# Nanobody side chains against an Actinomycetes zinc-finger

A lone phenylalanine stands among the aspartates and glutamates of this largely helical site on a zinc-finger protein from Actinomycetes. Nearby, leucine and isoleucine side chains form a nonpolar patch.

Target sequence: MTEPTSLTPDAIERLTADTEPWLSCDDCFEQVDAAVEGLLGSSAPLAEPLRVHLNGCGACLEEARSLAALIADEQELTPTDAVARLDGELAR

Starting nanobody (VHH): QLQLVESGGGLVQAGGSLRLSCTASGSTHRWGWFRQGPGKEREFVAHINVRTGHTFYADSVKGRFTISRDNAKNTLYLQMNSLKSEDTAVYYCAANDGPYPILDVWGKGTRVTVSS

A model of the two together, with the target as the first chain:
């Protein structure tokens, strides 16, 4: 029986650090601007760890969609089209 | 609670320049400027990611406006050059206080009037 409250955040980090390719929310925050800009401006695909994170984290997904809508004008897209492009990339 | 205070608005002739400032009382993660012209809806102007320095601009101001930040003063700037009458608006500073939504804390605004 694993005790659900016995693992500290630090212990969990150590157990998963070397074997997990996936981003933390903090890692996502550092990458998301360049990734969304590249996707909308030059159709650069999202790096797989970021795509997986966004599909698994509702809060980071909301940020990425809001960012896409915010910068759509700079990329000559409507907010709706920018978000659709992000959603399409996440679904692939 | 995060508070934002804008300053630097005023009257300026078309073709002129003006710099807006926004001082924050605490930490920011994303920080930007919006504006609302007479009879118009509020629109995005410029945005900076505080951690990475990454910037974005609305198409209408690209090449004329520059967003920048002074960490020591916890202050965001908007340098506005080659001003046009359509830049007349109340300019609002906005930031996020937490990870989501992207911008949820707003200042009271500073008025910019561009005369022809």
């Amino acid at each position: 029986m694993t005790e659900p409250t016995s693992l500290t955040p630090d212990a969990i980090e150590r157990l998963t650090a070397d074997t997990e390719p996936w981003l933390s929310c903090d890692d996502c925050f550092e990458q998301v601007d360049a990734a969304v800009e590249g996707l909308l401006g030059s159709s650069a695909p999202l790096a797989e760890p970021l795509r997986v994170h966004l599909n698994g984290c509702g809060a980071c997904l909301e940020e990425a969609r809001s960012l896409a809508a915010l910068i759509a004008d700079e990329q000559e897209l409507t907010p709706t089209d920018a978000v659709a492009r992000l959603d399409g990339e996440l679904a692939r | 609670q995060l508070q934002l205070v804008e300053s630097g608005g005023g009257l300026v002739q078309a073709g002129g320049s003006l710099r807006l400032s926004c001082t924050a009382s605490g930490s920011t993660h994303r920080w930007g400027w919006f504006r609302q012209g007479p009879g118009k809806e509020r629109e995005f102007v410029a945005h900076i990611n505080v951690r990475t320095g990454h910037t974005f601009y609305a198409d209408s101001v690209k090449g004329r406006f520059t967003i920048s930040r002074d960490n020591a003063k916890n202050t965001l700037y908007l340098q506005m050059n080659s001003l046009k009458s359509e830049d007349t608006a109340v300019y609002y500073c906005a930031a996020n206080d937490g990870p989501y939504p992207i911008l949820d804390v707003w200042g009271k605004g500073t008025r910019v009037t561009v005369s022809s």

All structures and binding outcomes here come from computation, not measurement. Numbering runs sequentially along each chain and follows no antibody scheme. Every swap is in the binder, and each mutant is built on and compared with the incumbent, the best design so far.

## 1. p.Arg51Glu/p.Thr52Ser

With p.Arg51Glu/p.Thr52Ser in CDR2, predicted affinity is far lower. In the incumbent, binder Arg51 forms salt bridges with target Asp26 and Glu30 and leans on target Phe29, while binder Thr52 rests against that same glutamate. The mutant has no reliable docked structure. Placing an acid among acids plausibly causes repulsion, though the serine may share the blame.

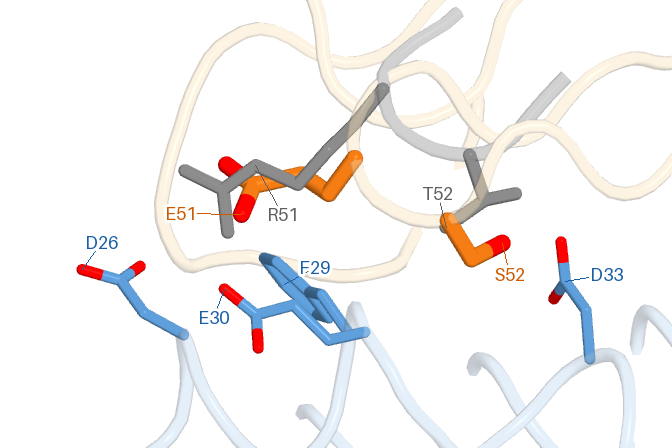
The p.Arg51Glu/p.Thr52Ser swaps, with old side chains gray, new ones orange, and target Asp26, Phe29, Glu30 and Asp33 blue. Throughout, dashed lines are the polar contacts of just the one model drawn; some don't hold up in repeat predictions, and the text doesn't count them.

## 2. p.Pro101Ser

The CDR3 swap p.Pro101Ser is predicted to weaken binding greatly. Binder Pro101 has no consistent contact with the target and the mutant cannot be placed with confidence, so contacts do not explain the loss. Proline restricts the backbone and may hold its neighbours in position.

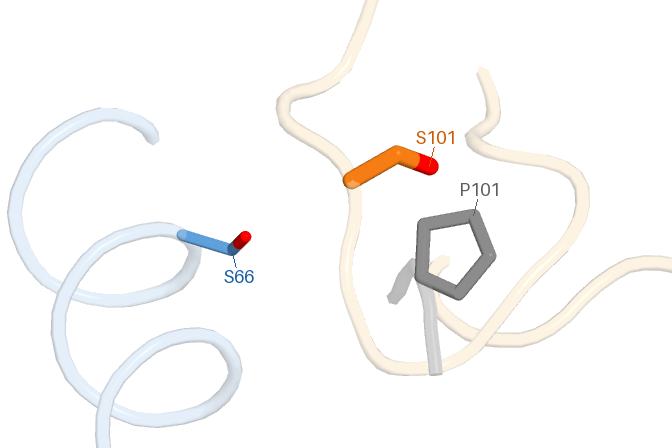
The p.Pro101Ser swap near target Ser66.

## 3. p.His29Phe/p.Phe56Arg

The p.His29Phe/p.Phe56Arg mutant is a much poorer predicted binder. Binder His29, in CDR1, lies against target Phe29. Binder Phe56, at the edge of CDR2, spans target Asp33, Glu37, Leu67 and Ile71. Arginine could suit those acids but probably fits the nonpolar residues badly. The mutant's binding mode is uncertain, and neither swap is tested alone.

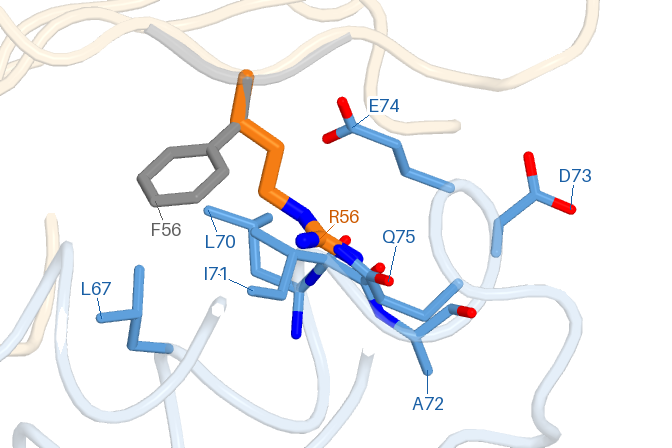
The p.Phe56Arg swap, overlaid on the incumbent's pose, near target Leu67, Leu70, Ile71 and Glu74.

## 4. p.Arg30Ala/p.Pro99Gly

Predicted affinity is far lower for p.Arg30Ala/p.Pro99Gly. From CDR1, binder Arg30 pairs with target Asp33 and Glu63 and lies against target Phe29, whereas Pro99 in CDR3 only grazes target Glu63. No convincing complex emerges for the mutant. Alanine cannot make salt bridges, a likely cost, and glycine may also loosen the loop.

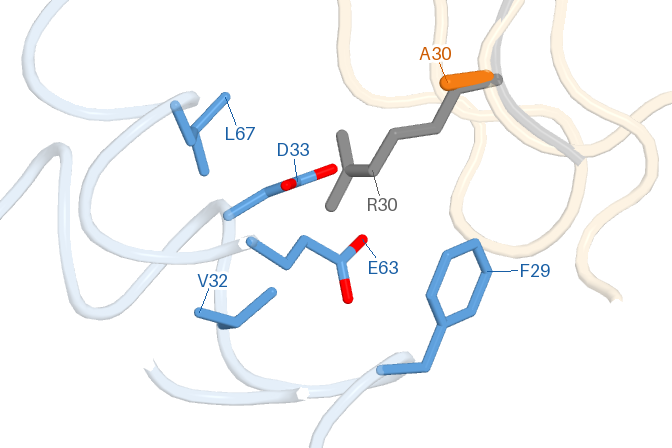
The p.Arg30Ala swap, overlaid on the incumbent's pose, with target Phe29, Asp33 and Glu63.

## 5. p.Ile102Leu

On its own, p.Ile102Leu makes a much poorer predicted binder. Binder Ile102, in CDR3, sits against target Ser66 and Leu67, but the mutant's placement is unresolved. Leucine is the same size and branches one carbon farther from the backbone, so shape seems to matter in this version of the loop.

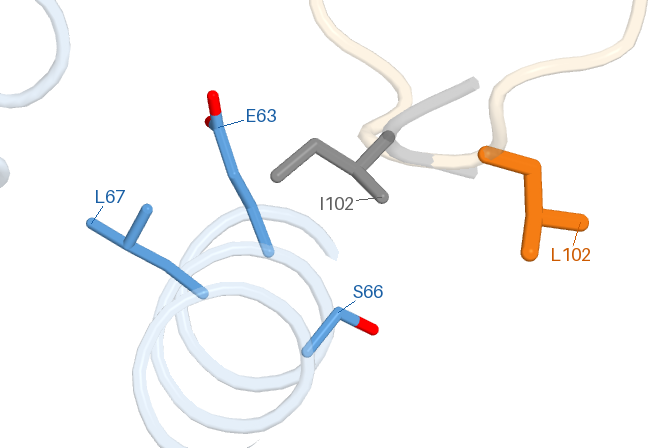
The p.Ile102Leu swap, superimposed on the incumbent's pose, with target Glu63, Ser66 and Leu67.

## 6. p.His54Thr

In CDR2, p.His54Thr is predicted to weaken binding sharply. Binder His54 covers target Asp33 and Ala34 and hydrogen-bonds to target Glu37. The mutant gives no dependable arrangement to inspect. Threonine can also form hydrogen bonds, but it is probably too short to reach the glutamate.

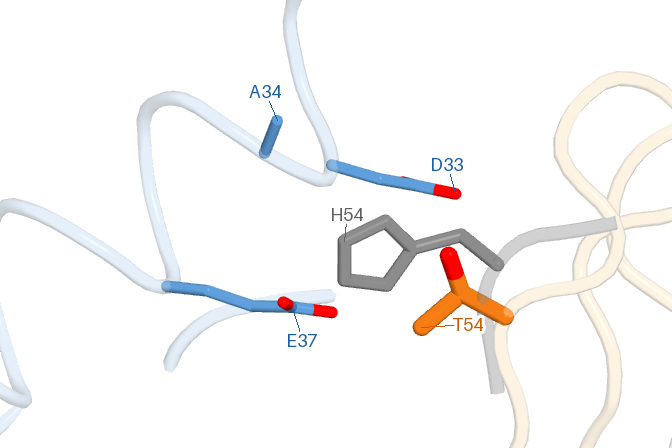
The p.His54Thr swap beside target Asp33, Ala34 and Glu37.

## 7. p.Arg51Lys/p.Thr52Leu

After p.Arg51Lys/p.Thr52Leu, predicted affinity is much lower. Lysine keeps the charge that binder Arg51 offers target Asp26 and Glu30, yet the mutant does not dock convincingly. Arginine's flat, branched head may be needed, or leucine may crowd target Glu30 where the smaller threonine fits.

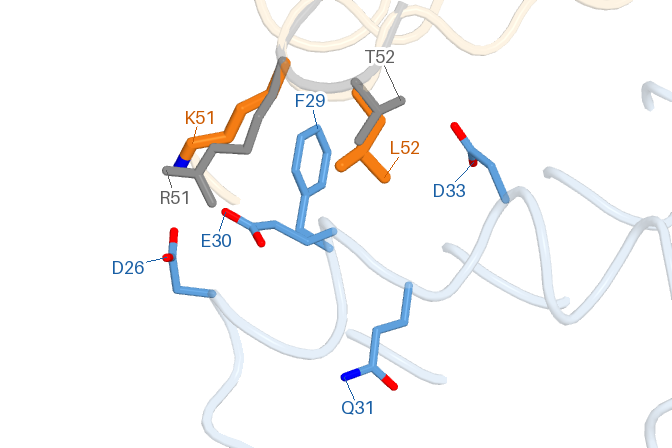
The p.Arg51Lys/p.Thr52Leu swaps, overlaid on the incumbent's pose, with target Asp26, Phe29 and Glu30.

## 8. p.Phe56Val/p.Tyr100Arg

Together, p.Phe56Val/p.Tyr100Arg give a far poorer predicted binder. In the incumbent's CDR3, Tyr100 lies over target Ala59, Cys60 and Glu63, while binder Phe56 reaches target Leu67 and Ile71. Valine may be too small to cover that surface. With both rings replaced and no trustworthy complex, the cause remains open.

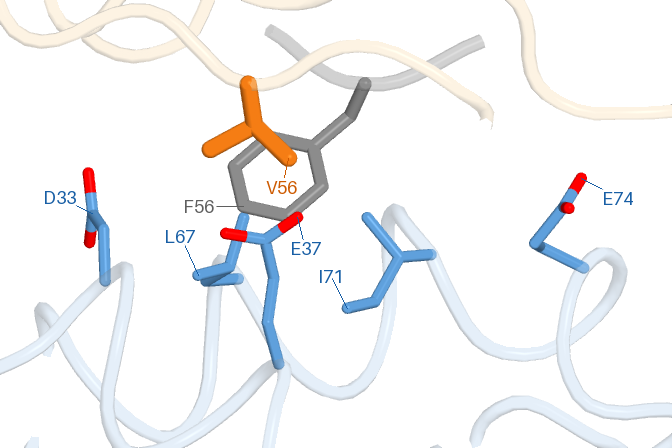
The p.Phe56Val swap among target Asp33, Glu37, Leu67 and Ile71.

## 9. p.Asn49Ile/p.Phe56Tyr

The p.Asn49Ile/p.Phe56Tyr pair is predicted to weaken binding severely. Binder Asn49, in CDR2, touches target Phe29 and hydrogen-bonds to target Asp33, a bond that isoleucine's side chain cannot make. Tyrosine adds a hydroxyl to a ring already in contact with the target. Either could explain why the mutant lacks a well-defined binding mode.

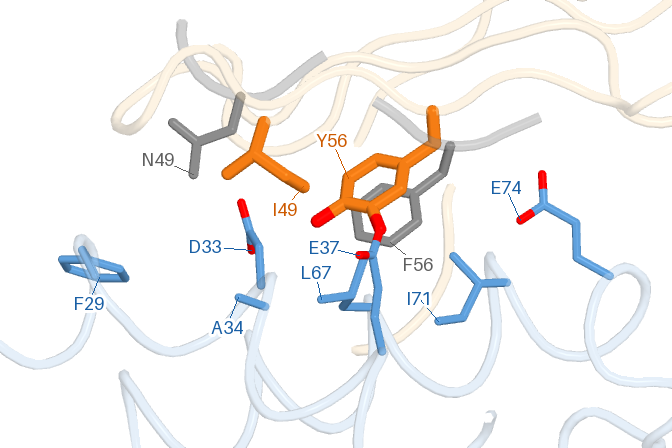
The p.Asn49Ile/p.Phe56Tyr swaps with target Phe29, Asp33, Glu37 and Ile71.

## 10. p.Leu103Phe

With p.Leu103Phe in CDR3, predicted affinity is higher. Binder Leu103 makes no lasting target contact, while the larger phenylalanine just brushes target Leu70. Binder Tyr100 also trades target Ala59 and Cys60 for Glu62. The new ring's contact is light, so it may help partly by repositioning the loop. This mutant replaces the starting design as the incumbent.

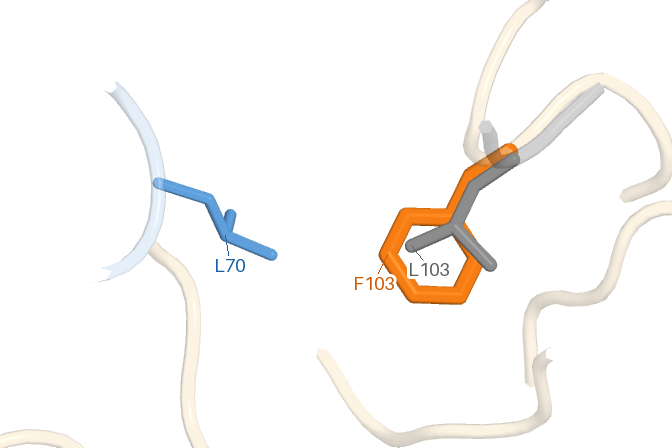
The p.Leu103Phe swap beside target Leu70.

## 11. p.Tyr100Arg/p.Ile102Leu

The p.Tyr100Arg/p.Ile102Leu mutant is a better predicted binder, and both swaps carry forward. Binder Tyr100 lies against target Glu62 and Glu63, whereas the arginine meets target Ala59 and forms no salt bridge. Binder Leu102 keeps target Ser66 and exchanges target Leu67 for Leu70. Both swaps appear in much poorer predicted binders (mutants 5 and 8), so their effect seems to depend on binder Phe103 or on each other.

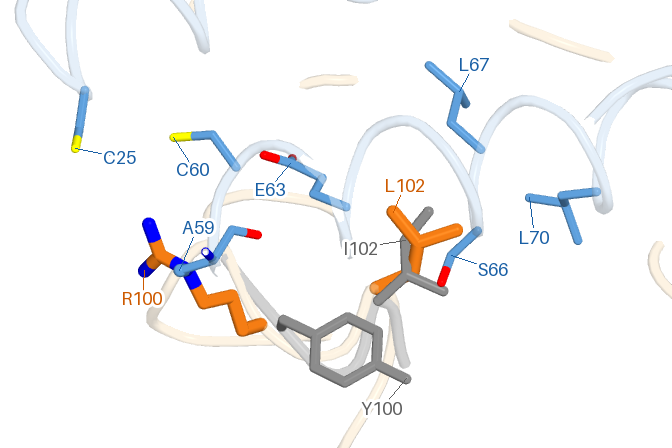
The p.Tyr100Arg/p.Ile102Leu swaps with target Ala59, Glu63, Ser66, Leu67 and Leu70.

## 12. p.Arg30Ile/p.Leu102Ile

Predicted affinity is far lower with p.Arg30Ile/p.Leu102Ile. Isoleucine cannot reproduce the salt bridges from binder Arg30 to target Asp33 and Glu63, and reverting binder Leu102 may cost its contact with target Leu70. The mutant's orientation is too uncertain to check either idea.

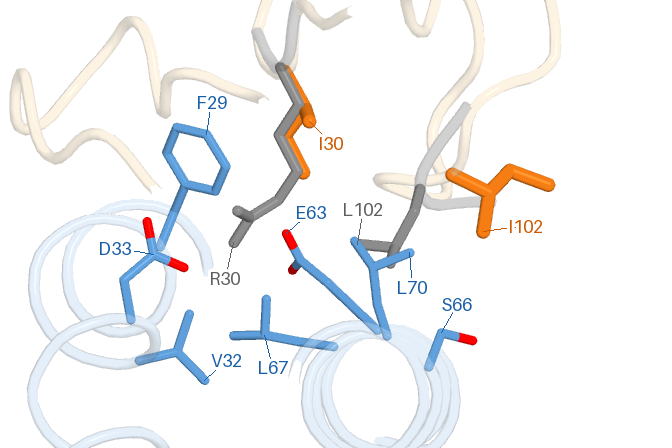
The p.Arg30Ile/p.Leu102Ile swaps, overlaid on the incumbent's pose, with target Asp33, Glu63, Ser66 and Leu70.

## 13. p.Phe56Tyr

By itself, p.Phe56Tyr is predicted to weaken binding greatly. The ring still meets target Asp33, Glu37, Leu67 and Ile71, and the tyrosine adds a hydrogen bond to the aspartate, while binder His54 loses target Ala34. Stripping water from the hydroxyl, or making room for it, may cost more than the new bond returns.

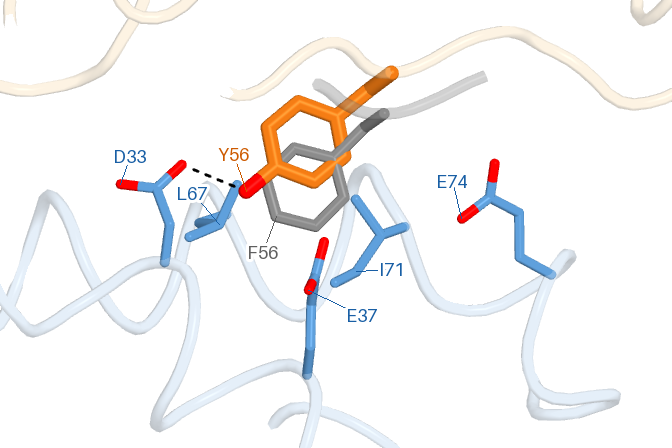
The p.Phe56Tyr swap among target Asp33, Glu37, Leu67 and Ile71.

## 14. p.Trp31Met/p.Arg100Tyr

The p.Trp31Met/p.Arg100Tyr pair is predicted to strengthen binding, and the mutant becomes the incumbent. Neither residue at CDR1 position 31 contacts the target consistently. The restored binder Tyr100 rests on target Glu62, where the arginine meets target Ala59.

Elsewhere, binder Arg30 gains packing against target Glu63 and Leu67, binder His47 takes over from binder Phe34 at target Leu70, and binder Phe56 leaves target Leu67. The smaller methionine may let the interface settle differently, but neither swap can be credited separately.

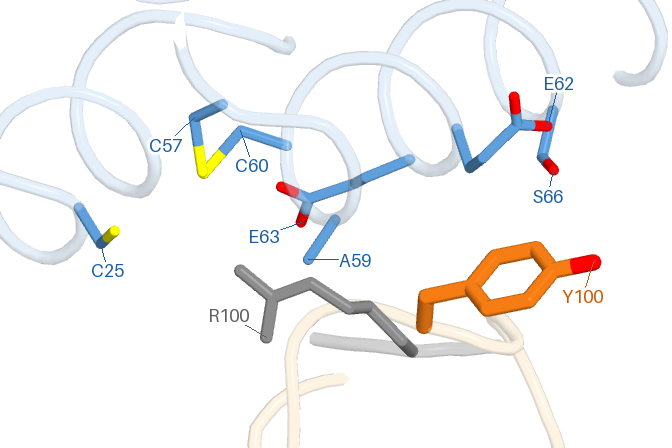
The p.Arg100Tyr swap near target Ala59, Cys60, Glu62 and Glu63.

## 15. p.Phe56Tyr/p.Pro99Asp

Combining p.Phe56Tyr/p.Pro99Asp yields a much poorer predicted binder. Binder Tyr56 keeps the phenylalanine's contacts, adds target Leu67 and hydrogen-bonds to the side chain and backbone of target Asp33. Binder Asp99 loses proline's faint contact with target Ala59 and Glu63 and brings negative charge toward an acidic surface. Mutant 13 suggests that the tyrosine alone could account for a large loss.

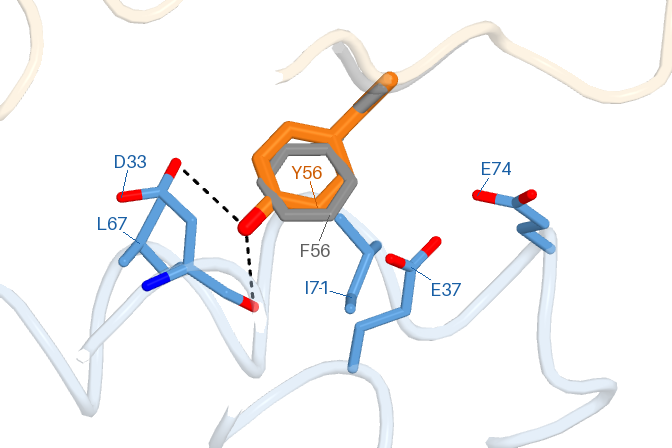
The p.Phe56Tyr swap with target Asp33, Glu37, Leu67, Ile71 and Glu74.

## 16. p.Arg30Ser/p.Arg51Phe

For p.Arg30Ser/p.Arg51Phe, predicted affinity is much lower. Between them, these binder arginines pair with target Asp26, Glu30, Asp33 and Glu63, and both touch target Phe29. Neither replacement is charged, which probably explains why no credible complex is found.

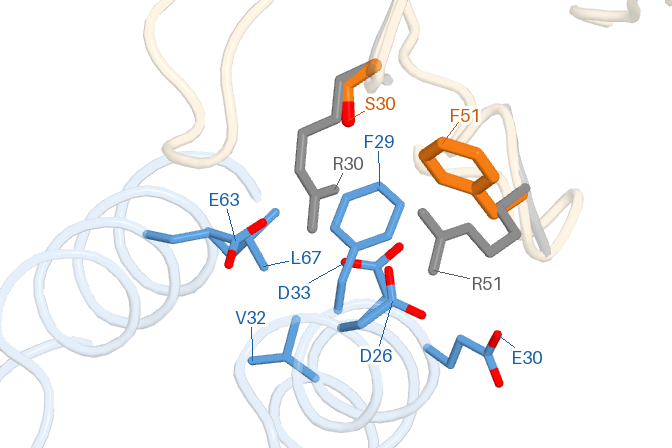
The p.Arg30Ser/p.Arg51Phe swaps, superimposed on the incumbent's pose, with target Asp26, Phe29, Glu30, Asp33 and Glu63.

## 17. p.His29Phe/p.His54Arg

The p.His29Phe/p.His54Arg swaps are predicted to weaken binding sharply. The new binder Phe29 still touches the target's own Phe29, and binder Arg54 turns the hydrogen bond with target Glu37 into a salt bridge. Binder Phe34 gains target Leu70, and binder Asp59 gains target Asp73. However, binder Arg30 loses its packing against target Glu63 and Leu67, and binder Leu102 leaves target Leu70. The bulkier side chains may tilt the nanobody into a less favorable fit.

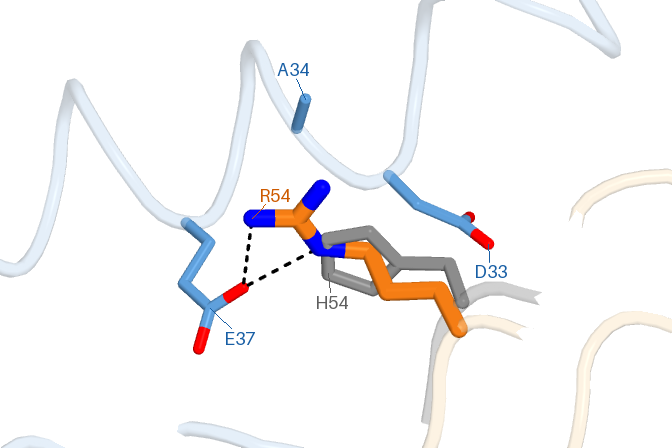
The p.His54Arg swap beside target Asp33, Ala34 and Glu37.

## 18. p.Arg30Lys/p.Leu102Ile

With p.Arg30Lys/p.Leu102Ile, the nanobody is a far poorer predicted binder, and its position on the target is unclear. Lysine retains the charge but may not span target Asp33 and Glu63 as arginine does. Isoleucine may also fit poorly where binder Leu102 now meets target Ser66, Leu67 and Leu70. The two effects cannot be separated.

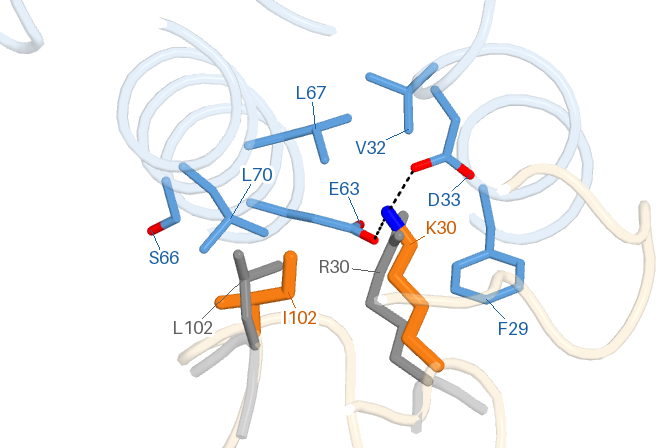
The p.Arg30Lys/p.Leu102Ile swaps with target Asp33, Glu63, Ser66, Leu67 and Leu70.

## What the predictions favor

The best design overall is mutant 14: QLQLVESGGGLVQAGGSLRLSCTASGSTHRMGWFRQGPGKEREFVAHINVRTGHTFYADSVKGRFTISRDNAKNTLYLQMNSLKSEDTAVYYCAANDGPYPLFDVWGKGTRVTVSS

It differs from the start by p.Trp31Met/p.Ile102Leu/p.Leu103Phe. Its predicted affinity is far higher, and its interface is modelled with confidence.

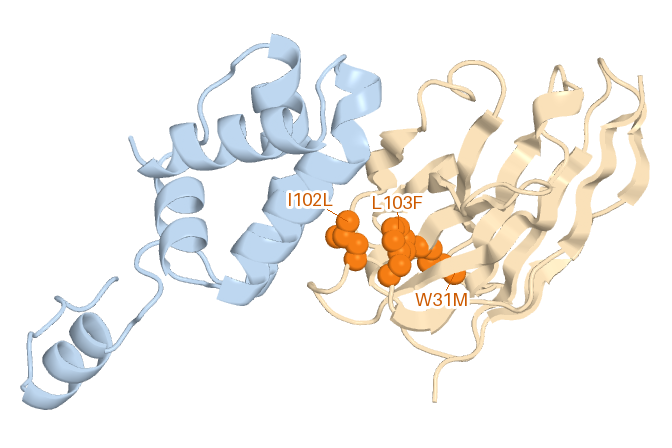
The whole final complex, with the target pale blue, the binder pale orange, and side chains that differ from the start as orange spheres.

Around target Phe29, the predictions favor arginines at binder positions 30 and 51, which lie against that residue and pair with the surrounding acids. Every mutant replacing either one fares far worse, even with lysine, although each carries a second swap. Compact hydrogen-bonding groups complete this region, with binder Asn49 facing target Asp33 and binder His54 facing target Glu37.

The target's nonpolar patch of Leu67, Leu70 and Ile71 is best served by binder Phe56, Leu102 and Phe103, alongside binder Phe44 and His47. At the margins, binder Tyr100 rests on target Glu62 and binder Lys62 pairs with target Glu74. CDR3 appears to work as a unit: Pro101 matters without a steady contact, and Leu102 features in better predicted binders only when Phe103 is present.

The predictions argue against removing or reversing those arginines' charges, replacing binder Pro101, shortening binder His54 or adding a hydroxyl to binder Phe56. On this target, an extra hydrogen bond or salt bridge does not by itself ensure higher predicted affinity.